Scientist: The target is a corrinoid adenosyltransferase from unclassified Elusimicrobiota: MPNNFKPRLGAGDDGRTDLLGGRRVPKTHARIKLNALLDELSALLGLLKTGLRDRALRTELTATQAALVKASGLIAGLKGDLKPETASLEALIAARSAALKPPKRFVLPGAGEIEALAHLARARTRICEILAWELKAKEPAVYLNRLSDHLFLAALKAAKK

The starting minibinder is: PSSAELEARRALREEILKVGFEYLVDVFQLFSELVDDGASPEEVFEAFIEFIEEHGVPVTNREVFEEVFQEFHGLWRLKMGR

Predicted structure:
Amino acid sequence: MPNNFKPRLGAGDDGRTDLLGGRRVPKTHARIKLNALLDELSALLGLLKTGLRDRALRTELTATQAALVKASGLIAGLKGDLKPETASLEALIAARSAALKPPKRFVLPGAGEIEALAHLARARTRICEILAWELKAKEPAVYLNRLSDHLFLAALKAAKK
Amino acid sequence: PSSAELEARRALREEILKVGFEYLVDVFQLFSELVDDGASPEEVFEAFIEFIEEHGVPVTNREVFEEVFQEFHGLWRLKMGR
Repeated sequence: MPNNFKPRLGAGDDGRTDLLGGRRVPKTHARIKLNALLDELSALLGLLKTGLRDRALRTELTATQAALVKASGLIAGLKGDLKPETASLEALIAARSAALKPPKRFVLPGAGEIEALAHLARARTRICEILAWELKAKEPAVYLNRLSDHLFLAALKAAKK
Repeated sequence: PSSAELEARRALREEILKVGFEYLVDVFQLFSELVDDGASPEEVFEAFIEFIEEHGVPVTNREVFEEVFQEFHGLWRLKMGR
């Protein structure tokens, strides 16, 4: 931590927080909740990266974290285009599906810590996707849908190592 | 404001938004570094203008730049818990 770090004590203590345009709204607002869950997902991806030996997967997850910042912006009301990030995920999924043999049956997480973390991140991603659809945030929802598949394949790849 | 003026403002807004969104993590890094170094709000806004201009958007209407800046700054505050 820098020596001059000063946390913003008391901000949000009244159960409200900011949206774009400076409005303060209740913290239970669906957009605020989803943005917080995307922050959690990014933290889970960060934790997952620390345990991955696969350099390509680490790079992919860093790009995912950047895309989640963009998804957060769209959910908060910023205009933008997330389709390039979705297309990049689709290409990665196609390549990795071809290289891996996904299991033919339901698989319980727990083959290893990193594999289990990938499944946890996948589960969170699916919750975020549901909320994005409820908010009619189509581009974030589609991106999160592809991310779920990407994380499933990442868990499978991590289990084989 | 005239109809042509409103259309010009909308077009400029869209240009600024496109660049800021494309480089969103870079914009947030810029804001964080400046605020951590004690930059004034005016300095942060000027740096935002410079960043957008360097990416090909002319500074033809500072009011529009400020409006869009507040959107990115507001999102940055949301992510930083400020």

All structures and binding outcomes here are predicted, not measured.

For the first step, how do the binder mutations E71->L and R77->Q affect complex formation?

Colleague: It is predicted to be strongly disfavoured. In the starting design, binder E71 grazes target L20 and L78, while R77 forms a salt bridge with target D18 and lies near the like-charged R8. The variant cannot be placed reliably, and neither mutation can be blamed alone.

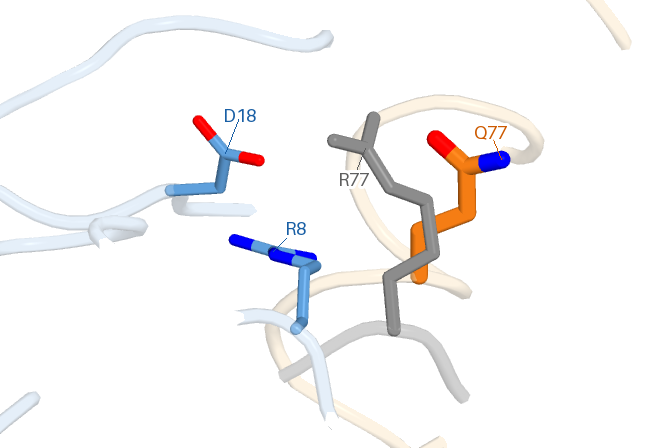
R77->Q laid onto the earlier pose near target R8 and D18, with the old side chain gray, the new one orange and target residues blue. Only one of the repeated predictions is pictured each time, with dashes for its possible hydrogen bonds; only those that persist from model to model count as bonds in the text.

Scientist: Briefly: F21->M and binding?

Colleague: It greatly impairs predicted binding. Binder F21, in helix 1, rests against target K70, L74, L78, G80 and D81. With methionine, no dependable pose emerges. A flexible chain probably cannot replace the broad, rigid ring.

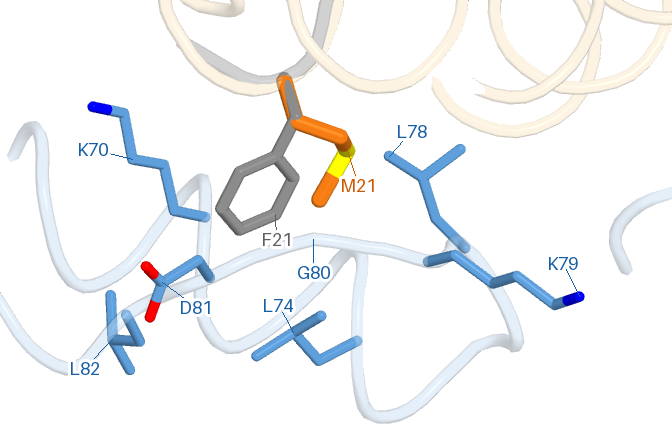
F21->M laid onto the earlier pose, with target K70, L74 and L78 through L82.

Scientist: Do P41->E and L75->F push the affinity up or down?

Colleague: Up, by prediction, and this becomes the running best. In binder helix 4, L75 touches only target G73, whereas F75 covers S72, G73 and A76. These small residues plausibly leave room for a ring. Binder position 41 has no lasting contact either way, so F75 is the likelier contributor, though it is not tested alone. The pose shifts, and binder R77 loses its bridge to target D18.

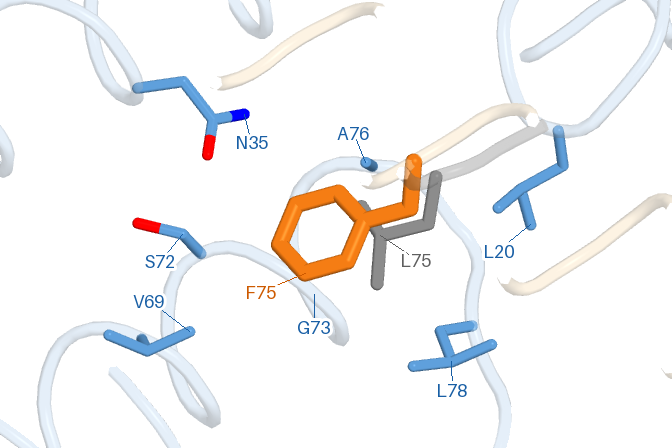
L75->F with target residues including S72, G73 and A76.

Scientist: Is the variant adding F28->L predicted to bind more strongly?

Colleague: Yes, it is, and it becomes the running best. In binder helix 2, F28 sits against target V69, which the smaller leucine only brushes. The contacts don't explain the gain.

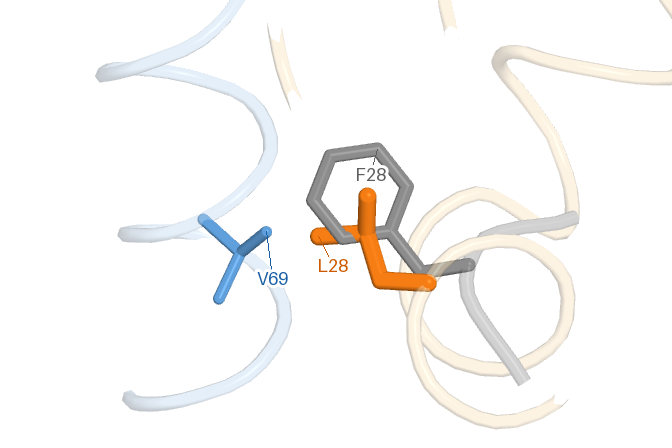
F28->L beside target V69.

Scientist: Does R62->V leave the target bound more firmly?

Colleague: No, about as firmly in the prediction, so R62 stays. Neither side chain at this helix 4 position keeps contact with the target.

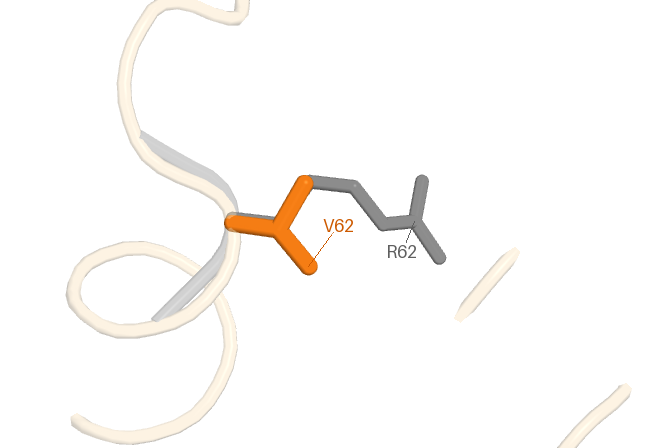
R62->V, with the old binder laid onto the new pose.

Scientist: Would F21->I bind better or worse than the running best?

Colleague: Far worse, as modelled. Isoleucine keeps target K70 and G80 but trades L74 and D81 for L78 and K79. The binder shifts, and its E22 loses a backbone hydrogen bond to target K70. Being hydrophobic is apparently not enough here.

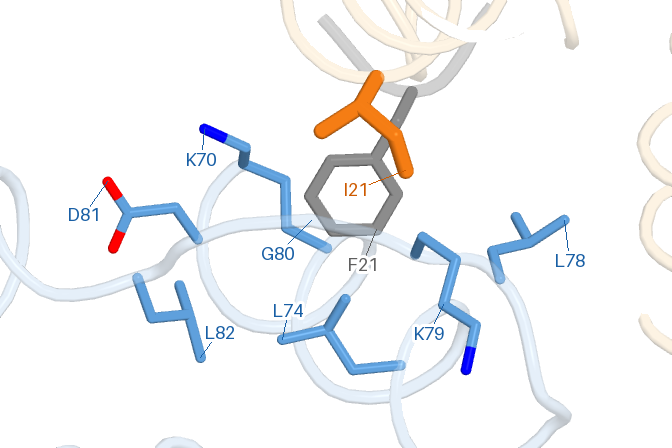
F21->I with target K70, L74 and L78 through L82.

Scientist: What do H73->Y and L78->M do to complex formation?

Colleague: They are predicted to leave it about the same, and neither is kept. Both are in binder helix 4. Position 73 makes no consistent contact before or after. Binder L78 touches target N35, and methionine adds I32 and A76 without evident benefit.

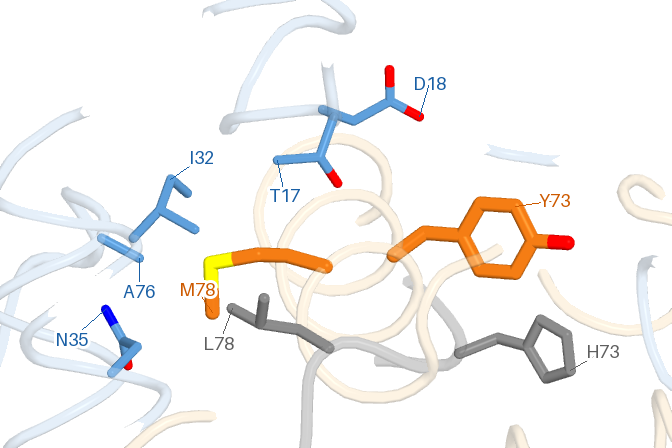
L78->M and H73->Y with target T17, D18, I32, N35 and A76.

Scientist: R62->D with K79->N, and binding?

Colleague: The pair impairs predicted binding. Binder K79, in helix 4, forms a salt bridge with target D39 and a hydrogen bond with S72. The shorter, neutral asparagine loses both, and the pose moves. Binder position 62 still has no stable contact and tolerates valine, so losing the lysine is the likelier cause.

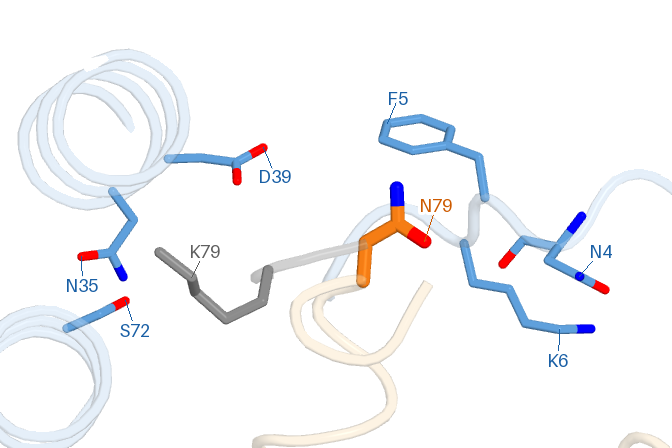
K79->N with target residues including D39 and S72.

Scientist: Which way do E41->R and Q70->D move the affinity?

Colleague: Neither direction, the predictions suggest, so the running best stands. Binder position 41, in helix 3, reverses charge without engaging the target. In helix 4, aspartate gives up Q70's faint contact with target K6. The pose also shifts.

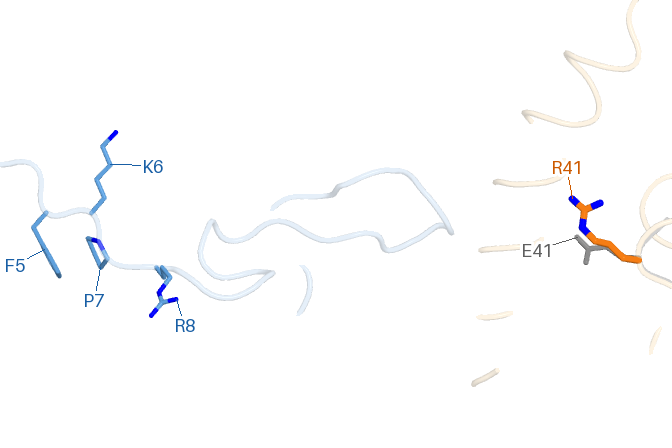
E41->R with target F5, K6, P7 and R8.

Scientist: Is L78->M alone predicted to bind more strongly?

Colleague: No, it appears comparable and is not kept. Methionine again reaches target I32 and A76 as well as N35, and binder R77 regains its bridge to target D18. More contacts need not mean higher predicted affinity.

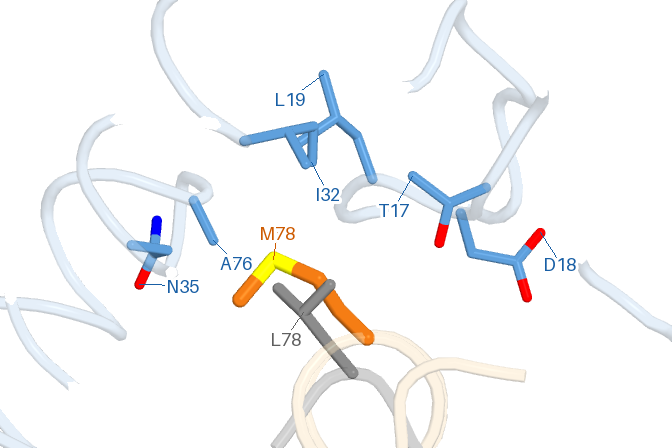
L78->M with target residues including D18, I32, N35 and A76.

Scientist: Does L17->F hold the target more firmly than the running best does?

Colleague: No, the modelled hold is about as firm, so L17 stays. This helix 1 leucine skims target K79. Phenylalanine meets it more fully and the binder repositions, to no clear advantage.

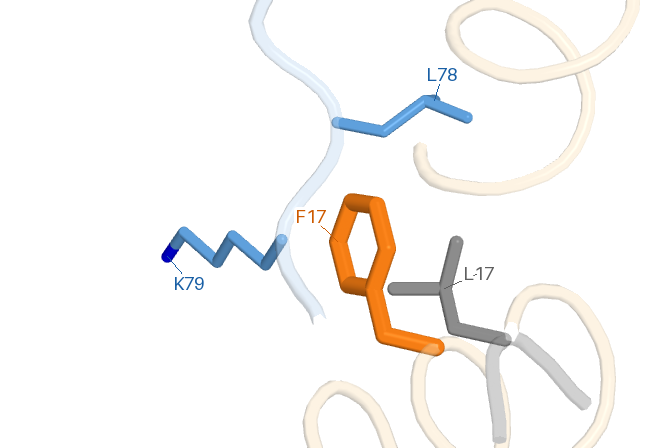
L17->F with target L78 and K79.

Scientist: Would F21->V bind better or worse?

Colleague: It is expected to bind far worse. Valine contacts only target L78, giving up K70, L74, G80 and D81. The pose shifts, and target K70 loses both its hydrogen bond to the binder's E22 backbone and its packing with binder L24. The ring seems to support neighbouring contacts too.

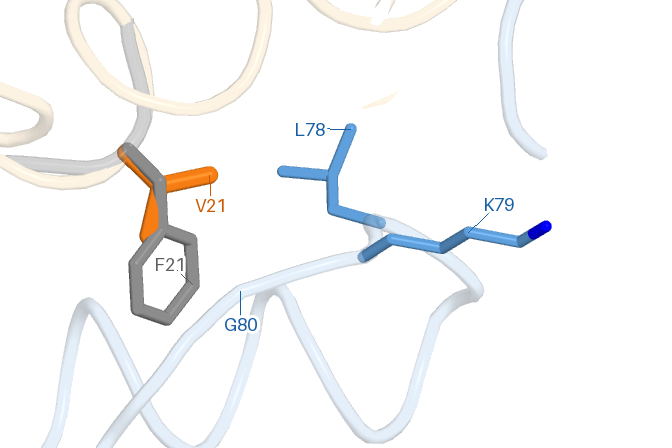
F21->V with target L78, K79 and G80, the old binder laid onto the new pose.

Scientist: How does complex formation respond to F21->I with I52->L?

Colleague: It is predicted to be heavily disfavoured. Binder I21 meets target K70, L78 and G80 but misses L74 and D81. Binder E22 again loses its hydrogen bond, although R77 recovers its bridge to target D18. Position 52, in binder helix 3, has no persistent contact either way, and F21->I alone already brings a large drop.

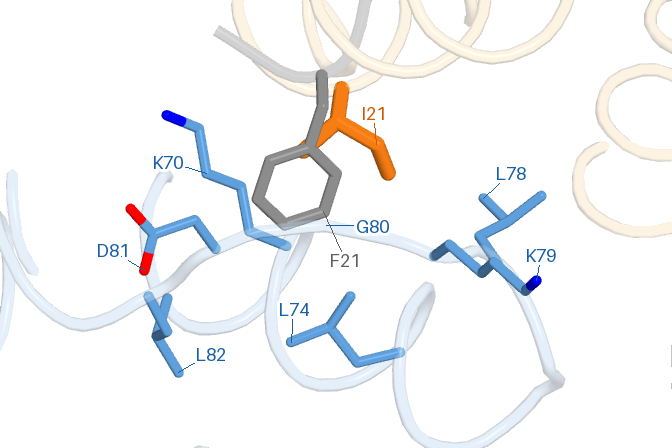
F21->I with target residues including K70, L74, L78, G80 and D81.

Scientist: Briefly: Q70->E and binding?

Colleague: Essentially no predicted effect, so Q70 stays. Glutamate merely exchanges a glancing contact with target K6 for equally light ones with L20 and G21.

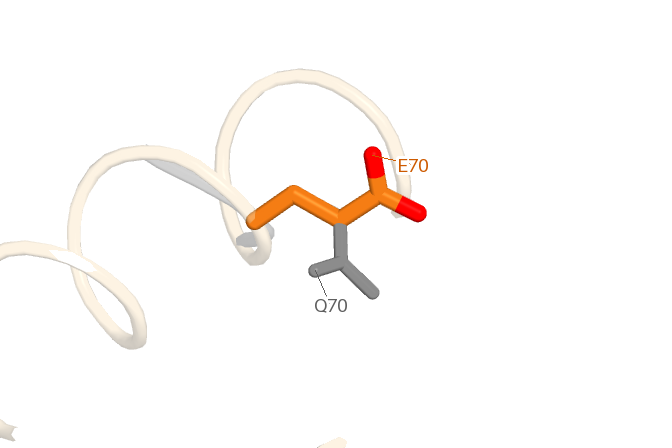
Q70->E, with the old binder laid onto the new pose.

Scientist: Do L28->E and L78->Y send the affinity up or down?

Colleague: Down, as computed. Binder E28 loses leucine's light touch on target V69, Y78 keeps the contact with target N35, and the pose changes. A charge near hydrophobic V69 may be costly, or tyrosine may be too bulky, but this step cannot separate them.

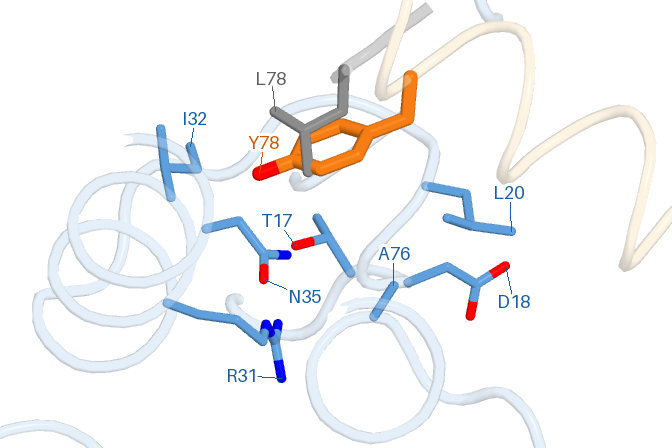
L78->Y with target residues including I32, N35 and A76.

Scientist: Would E41->F bind better or worse than the running best?

Colleague: Neither; it is predicted to be about the same and is not kept. Like proline, glutamate and arginine at this position, phenylalanine finds no regular partner on the target.

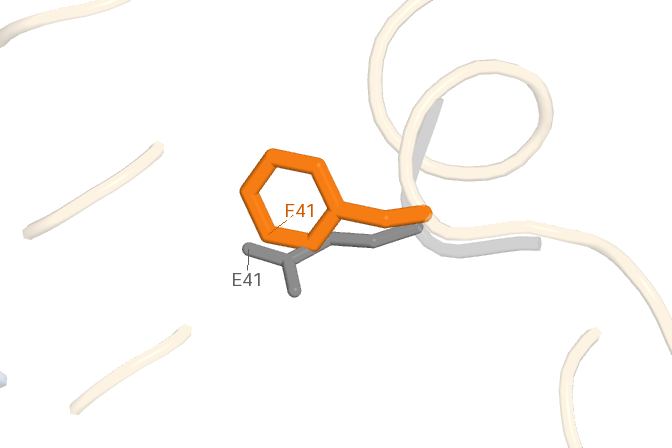
E41->F, with the old binder laid onto the new pose.

Scientist: Which design ranks best overall?

Colleague: The one carrying F28->L, P41->E and L75->F, which ranks far above the start and has a confidently predicted interface: PSSAELEARRALREEILKVGFEYLVDVLQLFSELVDDGASEEEVFEAFIEFIEEHGVPVTNREVFEEVFQEFHGFWRLKMGR

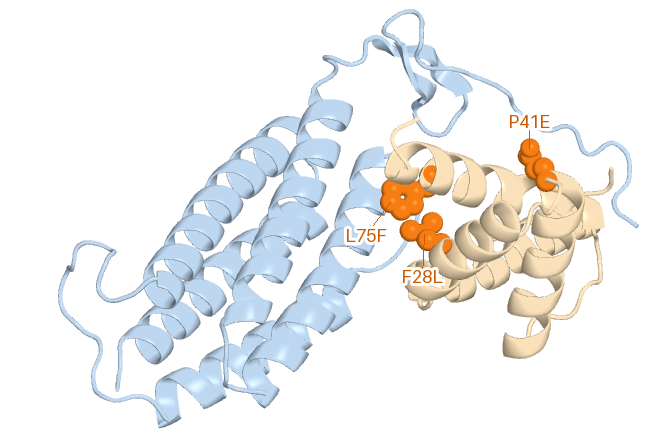
The final complex, with the target pale blue, the binder pale orange and side chains that differ from the start as orange spheres.

Scientist: What does this target want from a binder?

Colleague: The predictions favour phenylalanine at binder position 21, against target K70, L74, G80 and D81. They probably also favour a ring at 75, over target S72, G73, A76 and L78, and a long, positive side chain at 79 for target D39 and S72, though both inferences rest on paired mutations. Leucine is preferred to phenylalanine at binder 28, and leucine or methionine serves at binder 78.

Binder L24, V25 and F72 add hydrophobic packing across target A66, V69, K70 and L78, and the binder's E22 backbone bonds to target K70, but these positions are not varied. The substitutions at binder 17, 70 and 73 change little, as do replacing E41 and putting valine at 62.

Above all, avoid methionine, isoleucine or valine at binder 21, and be wary of removing binder K79 or combining glutamate at 28 with tyrosine at 78.